Designing an antibody Fv against a terminase small subunit

A leucine in a short loop between two helices marks this site on the terminase small subunit from Morganellaceae. The starting antibody Fv meets that loop with its heavy chain and the preceding helix with its light chain.

Target sequence: AQTDTQESAQPFNLSNYGLNDMQVRFVEEYLIDLNRTAAYRRAGYKGEGNTAYVNASRLLRNAKVSRAIRDALGERSRRVKITQD

Starting design: VH: DVQLQESGPSLVKPSQTLSLTCSVTGDSRDFNYWSWIRKFPGNRLEYMGYVNDEDDSLYNPSLKSRISITRDTSKNQYYLDLNSVTTEDTATYYCANITPVYWGQGTLVTVSA VL: DIVLTQSPATLSVTPGNSVSLSCRASQSVSRYLHWYQQKSHESPRLLIKAVSRSESGIPSRFSGSGSGTDFTLSINSVETEDFGMYFCQQFGVFPLTFGGGTKLEIK

Folding the sequences together gives this model.
């Protein structure tokens, strides 16, 4: 298990999250400005307006996507602590 | 567009709790993370922490257990509470989203006896 | 914590000349780096996000480059409205940190 501190200083790396190519692009775009709809469209997904918002919101709830974003933002993963055991 | 505005006291005595409010207006539905950042005299900026729409919070370890960031979605507001302040907490406090695209105008808080 | 070292601390320039501002990270932050401008009595203004992506409405004379640990903000043909403080900020490793700033002032 990783330590409970964030003193590792390792760069954020998306390769450990099992994301497909579009999900990787979405996470990368989302982390730039944390704008879900804009990131969804910049990643190459289709859709406009409310449809893009709904689909971007669904992506943010995806377990692998959500974990990658939370780790990048420095949250201790509650799921990592659960799975450690 | 999203607008953020800080409000609260400009003067707080040492050992008291500094409490600030950030009011969020405009179309904020695309953003899920809301932060506090402060700028000390001498231009040093410090990221303090965030709260998100699931009420998860993450705080800069430099603030240890003194900090609390909470929100009230019915008012579209979020809050900073910083306990046990000293003169070293004198700074301009900004609310912002997390990798901040939008910043409030900032509010100067002076801690002095 | 990731330390971002900005240099020079103060940069004096005649309007019309071009300048480069440096931000060096104590360890790699990949491309997770923003640049901000802050004028007196104003909040920071995002200029460049993710190293090289200009924010909407930012004049084309501002550009960013670099990767890993070494990043540069370039201002081509500085205008009088550009004077003020410039900060880099990393979001690759928590806690998020800012550089100490470069003051751009009129020569």
């Amino acid at each position: 298990a990783q330590t409970d501190t964030q003193e590792s200083a390792q760069p954020f790396n998306l390769s450990n999250y099992g994301l497909n190519d579009m999900q990787v692009r979405f996470v990368e775009e989302y982390l730039i400005d944390l704008n879900r709809t804009a990131a969804y469209r910049r990643a190459g997904y289709k859709g406009e307006g409310n449809t893009a918002y709904v689909n971007a919101s669904r992506l943010l709830r995806n377990a692998k996507v959500s974990r990658a974003i939370r780790d990048a933002l420095g949250e201790r993963s509650r799921r990592v602590k659960i799975t450690q055991d | 567009d999203v607008q953020l505005q800080e409000s609260g006291p400009s003067l707080v005595k040492p050992s008291q709790t500094l409490s600030l409010t950030c009011s969020v207006t405009g179309d904020s539905r695309d953003f899920n993370y809301w932060s506090w950042i402060r700028k000390f005299p001498g231009n040093r900026l410090e990221y303090m922490g965030y709260v998100n729409d699931e009420d998860d919070s993450l705080y800069n370890p430099s603030l240890k257990s003194r900090i609390s960031i909470t929100r009230d979605t019915s008012k579209n507001q979020y809050y900073l509470d910083l306990n046990s302040v000293t003169t070293e907490d004198t700074a301009t406090y900004y609310c912002a989203n997390i990798t901040p695209v939008y910043w409030g105008q900032g509010t100067l808080v002076t801690v002095s006896a | 914590d990731i330390v971002l070292t900005q240099s020079p601390a103060t940069l004096s320039v005649t309007p019309g000349n071009s300048v480069s501002l440096s931000c060096r990270a104590s360890q790699s932050v990949s491309r997770y780096l923003h640049w901000y401008q802050q004028k007196s009595h104003e909040s920071p203004r995002l200029l460049i996000k993710a190293v090289s992506r200009s924010e909407s409405g930012i004049p084309s004379r501002f550009s960013g480059s670099g990767s890993g640990t070494d990043f540069t903000l370039s201002i081509n043909s500085v205008e009088t409205e550009d004077f003020g403080m410039y900060f880099c900020q990393q979001f690759g490793v928590f806690p998020l940190t800012f550089g100490g700033g470069t003051k751009l002032e009129i020569k």

Every structure and binding outcome here is predicted by computation, and none is measured. Binder residues carry H: (heavy) or L: (light), and target residues have no prefix. Numbering runs sequentially along each chain, following no antibody scheme. Each mutant is built on and compared with the reference, the best design so far.

1. H:N32W with H:T99Y gives a much poorer predicted binder than the starting design. H:Thr99 only grazes the target, whereas tyrosine lies against Asp33, Leu34 and Arg76 and hydrogen-bonds to Arg76. H:Trp32 hardly engages. The binder shifts and H:Arg29 loses its backbone hydrogen bond to Arg36, suggesting that the added bulk displaces it.

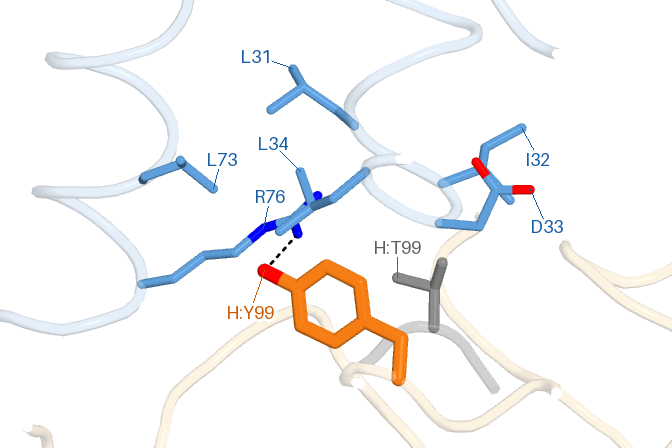
H:T99Y near Asp33, Leu34 and Arg76, with the old side chain gray, the new one orange and target residues blue. These views use one predicted model apiece and draw its polar contacts as dashes; the text follows the consensus of the predictions, so the two can differ.

2. H:L58V with L:F91S is expected to enhance affinity and becomes the reference. H:Leu58 has no lasting contact, but valine rests on Gly74 and Glu75. L:Ser91, like the phenylalanine, merely brushes Leu31. H:Tyr33 gains contact with Tyr30, and hydrogen bonds form from H:Tyr50 to the Leu73 backbone and from H:Asn52 to Glu75. Either smaller side chain may let the binder settle closer.

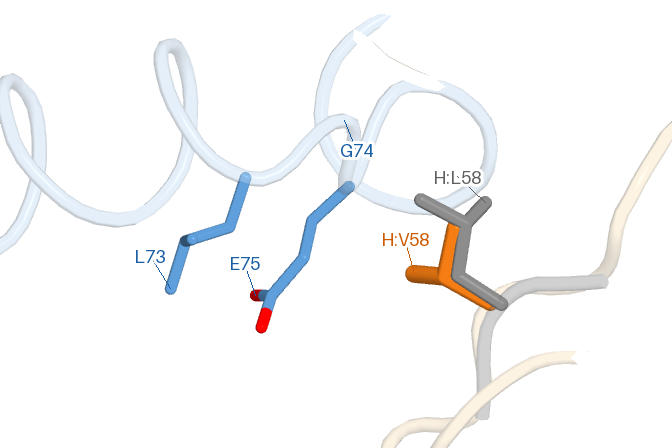
H:L58V beside Leu73, Gly74 and Glu75.

3. H:R29L with H:F31I is far less likely to bind, by the model. H:Leu29 keeps arginine's contact with Tyr53 but loses its hydrogen bonds to Arg36 and Asn50. H:Ile31 leaves Leu34 and Asn35, where the ring sits in the reference. The binder moves and H:Asp30 releases Arg36, so the first heavy-chain loop appears unseated.

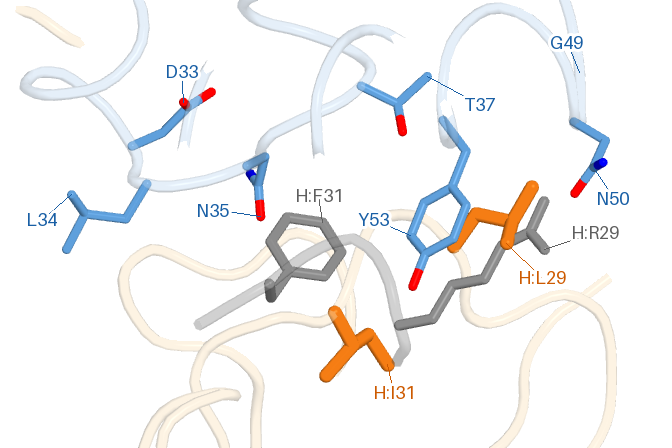
H:R29L and H:F31I with Leu34, Asn35, Asn50 and Tyr53.

4. H:R29D with H:D56E is expected to reduce affinity sharply. H:Asp29 holds Arg36 and Tyr53 but not Asn50, and H:Glu56 gives up aspartate's salt bridge to Arg78. The binder shifts, breaking the hydrogen bonds gained in mutant 2. Either substitution could be responsible.

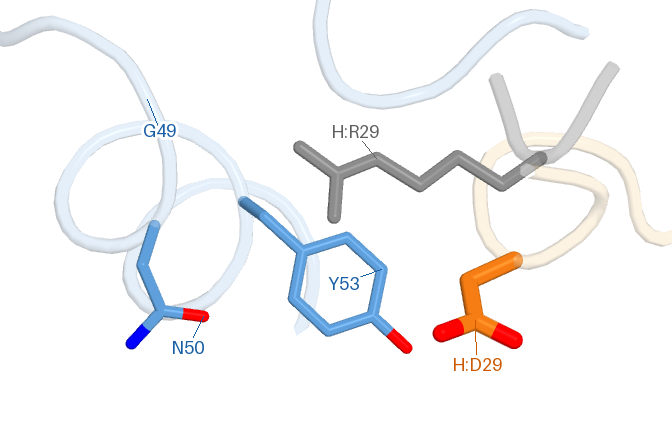
H:R29D near Gly49, Asn50 and Tyr53.

5. H:F31L with L:S91G leaves predicted binding about the same, so the reference stays. Leucine retains Asn35 while losing Leu34, and glycine drops only a faint touch on Leu31. Both losses seem tolerable.

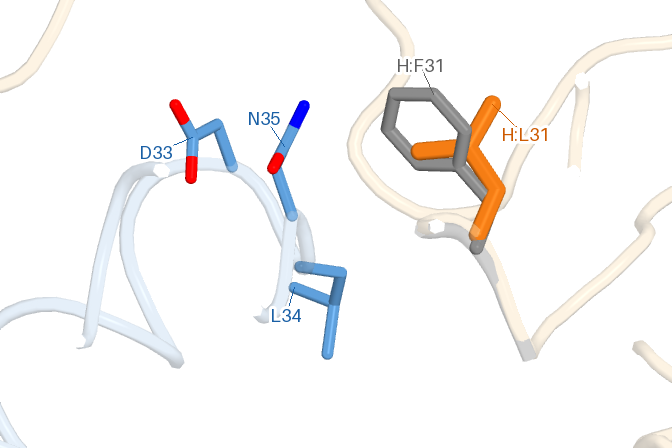
H:F31L beside Asp33, Leu34 and Asn35.

6. Combining H:D53E and L:V93Y makes a poorer predicted binder. The longer acid turns a marginal contact with Arg36 into a salt bridge, while L:Tyr93, like valine, skims Ala9 and Gln10. However, the binder repositions, losing H:Asp30 packing on Arg36, H:Tyr33 packing on Tyr30 and the H:Tyr50 bond to Leu73. These losses may outweigh the bridge.

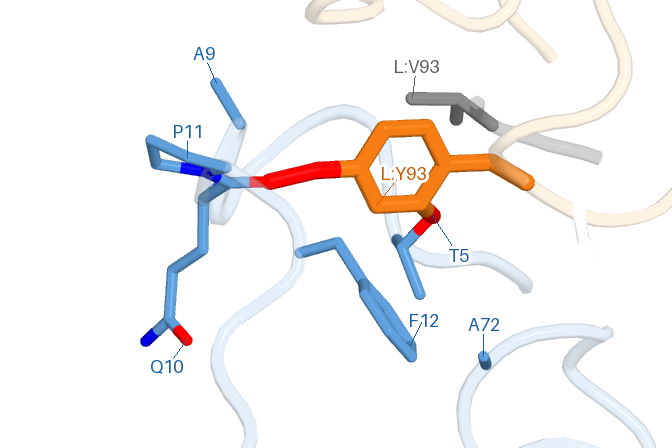
L:V93Y near Ala9, Gln10 and Pro11.

7. With L:A50P and L:R53Y, the model finds binding much less likely. Proline contacts Ile32 as alanine does, and tyrosine trades arginine's salt bridge with Glu29 for contact with Ile32. In the other chain, H:Asn52 and H:Val58 lose Glu75. Proline might strain its loop, but the local contacts do not explain so large a drop.

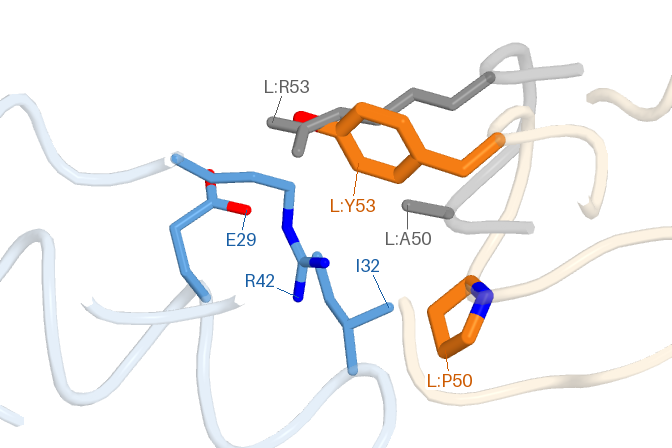
L:R53Y and L:A50P with Glu29, Ile32 and Arg42.

8. H:F31Y with H:D56V yields a better predicted binder, and both are carried forward. Tyrosine preserves the ring's packing on Leu34 and Asn35 and adds a hydrogen bond to Asn35. Valine forfeits the Arg78 salt bridge but lies against Glu75, where aspartate puts like charges together. The added bond, the relieved repulsion or both could account for the gain.

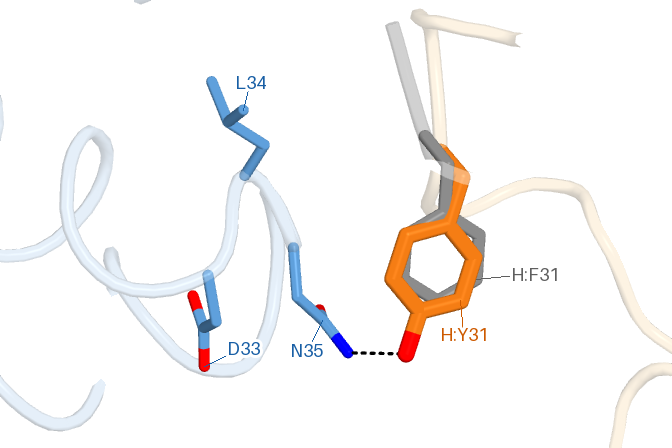
H:F31Y beside Asp33, Leu34 and Asn35.

9. H:Y31G with L:V29A is expected to reduce affinity. Glycine loses tyrosine's hold on Asn35 and scarcely reaches Leu34, while L:Ala29 loses only a glancing contact with Pro11. H:Asp30 exchanges its backbone pairing with Arg36 for a bond to the Thr37 backbone, suggesting that the ring helps position its loop.

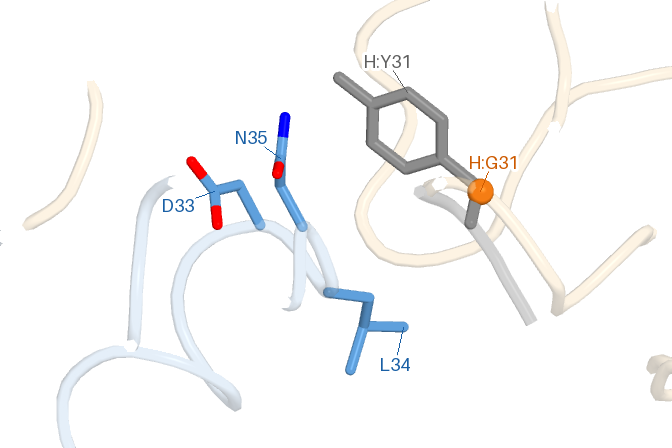
H:Y31G beside Asp33, Leu34 and Asn35.

10. The mutant carrying H:N32D and L:G92A is less likely to bind, by the model. Aspartate keeps asparagine's hydrogen bond to Tyr30 and adds a salt bridge to Arg36, while alanine loses slight contacts with Pro11 and Phe12. These changes leave the decline unexplained.

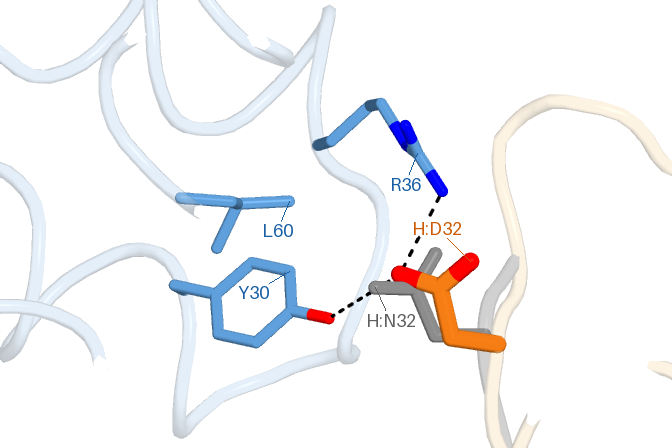
H:N32D with Tyr30, Arg36 and Leu60.

11. H:R29N with H:E54D is a comparable predicted binder and is not kept. Asparagine retains the backbone bond to Arg36 and contact with Tyr53 but loses Asn50, so that hydrogen bond appears dispensable. The binder shifts, and neither acid at H:54 engages the target.

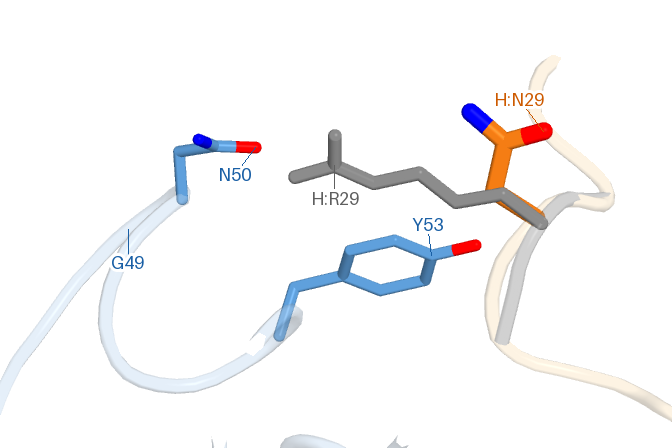
H:R29N near Gly49, Asn50 and Tyr53.

12. H:D55G with H:I98G is more likely to bind, by the model, and becomes the reference. H:55 has no stable contact before or after. Glycine at H:98 gives up isoleucine's packing on Leu34, but neighbouring H:Thr99 takes it over and hydrogen-bonds to the Ile32 backbone. Removing bulk plausibly lets this loop approach, although H:Asn32 and H:Asn52 lose their hydrogen bonds.

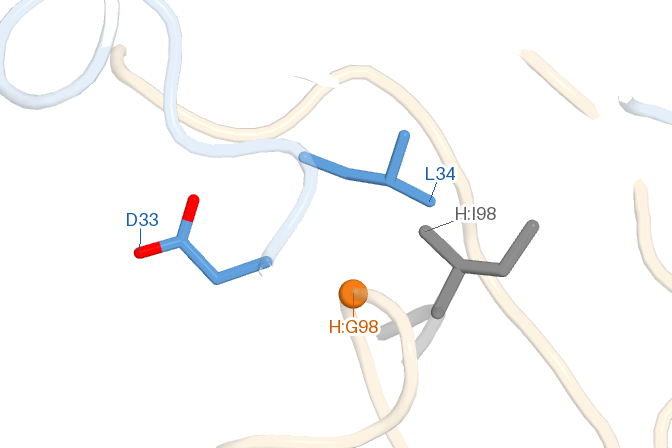
H:I98G beside Asp33 and Leu34.

13. H:Y31Q with H:Y33R produces a far poorer predicted binder. Glutamine abandons Leu34 and Asn35. Arginine keeps Leu34 and forms a salt bridge with Glu75 but loses Tyr30 and Leu73. The binder moves and backbone bonds at Arg36 and Leu73 break, suggesting that flexible polar side chains cannot replace this pair of rings.

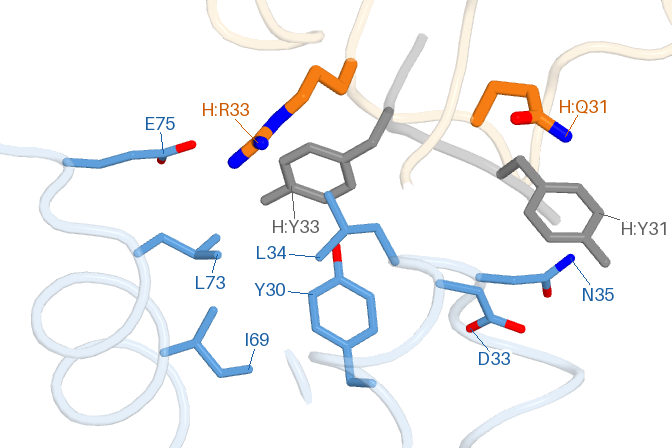
H:Y33R and H:Y31Q with Tyr30, Leu34, Asn35, Leu73 and Glu75.

14. Together, L:S91T and L:F94G are expected to reduce affinity. Threonine brushes Leu31 just as serine does, but glycine removes the ring covering Leu73 and Gly74. As the binder shifts, H:Tyr50 loses Leu73 and H:Val58 loses Gly74. The missing ring is a plausible cause, though it is not tested alone.

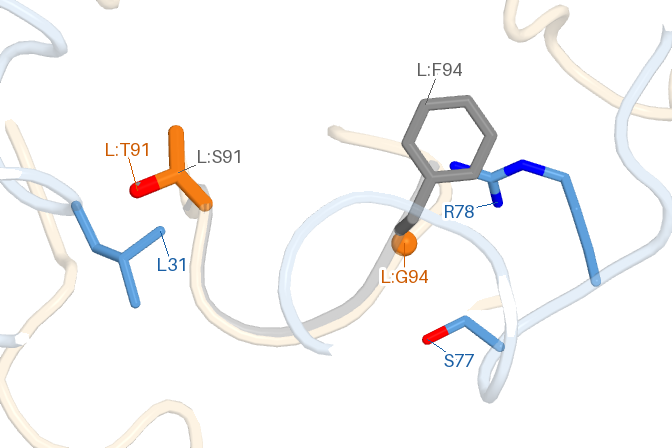
L:F94G and L:S91T with Leu31, Ser77 and Arg78, the old binder overlaid on the new pose.

15. H:G98A with L:V51I makes little difference to expected affinity, and the reference stands. Alanine restores packing on Leu34, while L:51 stays off the target. A methyl group apparently fits at H:98 without clear benefit.

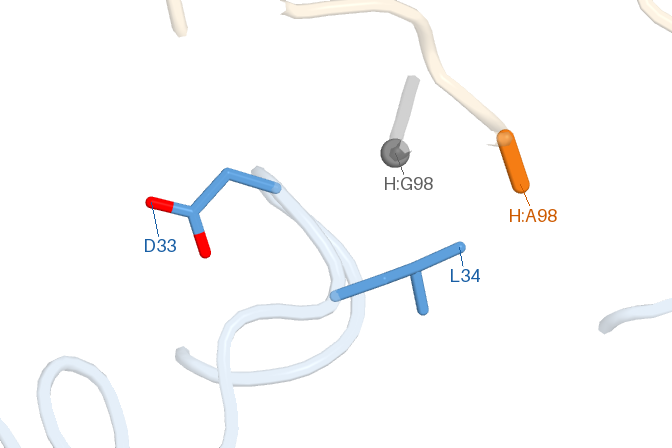
H:G98A beside Asp33 and Leu34.

16. L:R53K with L:F94Y is about as likely to bind, by the model, and is not adopted. Lysine contacts Ile32, losing both arginine's salt bridge to Glu29 and its proximity to positive Arg42, changes that may cancel. Tyrosine covers Leu73 and Gly74 as phenylalanine does.

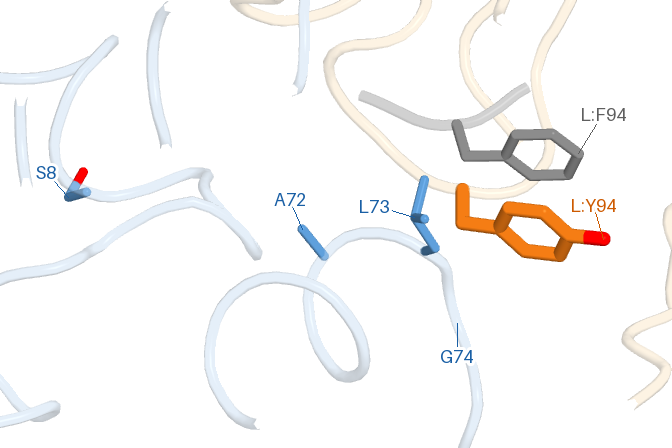
L:F94Y near Ala72, Leu73 and Gly74.

The best design overall is mutant 12, which carries H:F31Y, H:D55G, H:D56V, H:L58V, H:I98G and L:F91S. It is a far better predicted binder than the start, and its interface is modelled with confidence.

Final design: VH: DVQLQESGPSLVKPSQTLSLTCSVTGDSRDYNYWSWIRKFPGNRLEYMGYVNDEGVSVYNPSLKSRISITRDTSKNQYYLDLNSVTTEDTATYYCANGTPVYWGQGTLVTVSA VL: DIVLTQSPATLSVTPGNSVSLSCRASQSVSRYLHWYQQKSHESPRLLIKAVSRSESGIPSRFSGSGSGTDFTLSINSVETEDFGMYFCQQSGVFPLTFGGGTKLEIK

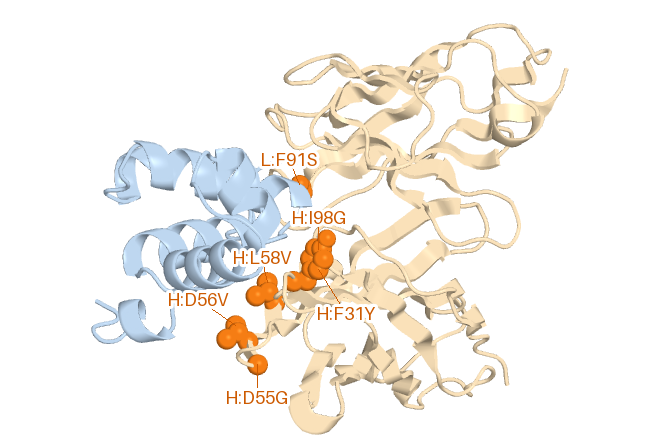
The final complex, with the target pale blue, the binder pale orange and side chains that differ from the start as orange spheres.

Against this target, the predictions favor aromatic cover for the hydrophobic surface: H:Tyr31 on Leu34 and neighbouring Asn35, H:Tyr33 across Tyr30, Leu34 and Leu73, and phenylalanine or tyrosine at L:94 on Leu73 and Gly74. Leucine also appears tolerable at H:31. L:Tyr32, L:His34, L:Lys49 and L:Ala50 surround Ile32, with L:Lys49 also pairing with Asp33. Hydrogen bonds to the target's backbone appear to hold the binder in place, from H:Asp30 to Arg36, H:Tyr50 to Leu73 and H:Thr99 to Ile32.

Around these anchors, the predictions favor modest side chains: valine at H:56 and H:58 beside Glu75, glycine or alanine at H:98, and serine or glycine at L:91. They disfavor stripping the anchoring rings, adding bulk at H:32 and H:99 together, combining proline at L:50 with tyrosine at L:53, and gaining salt bridges at the expense of backbone bonds. Because the mutations come in pairs, each single-position preference remains an inference.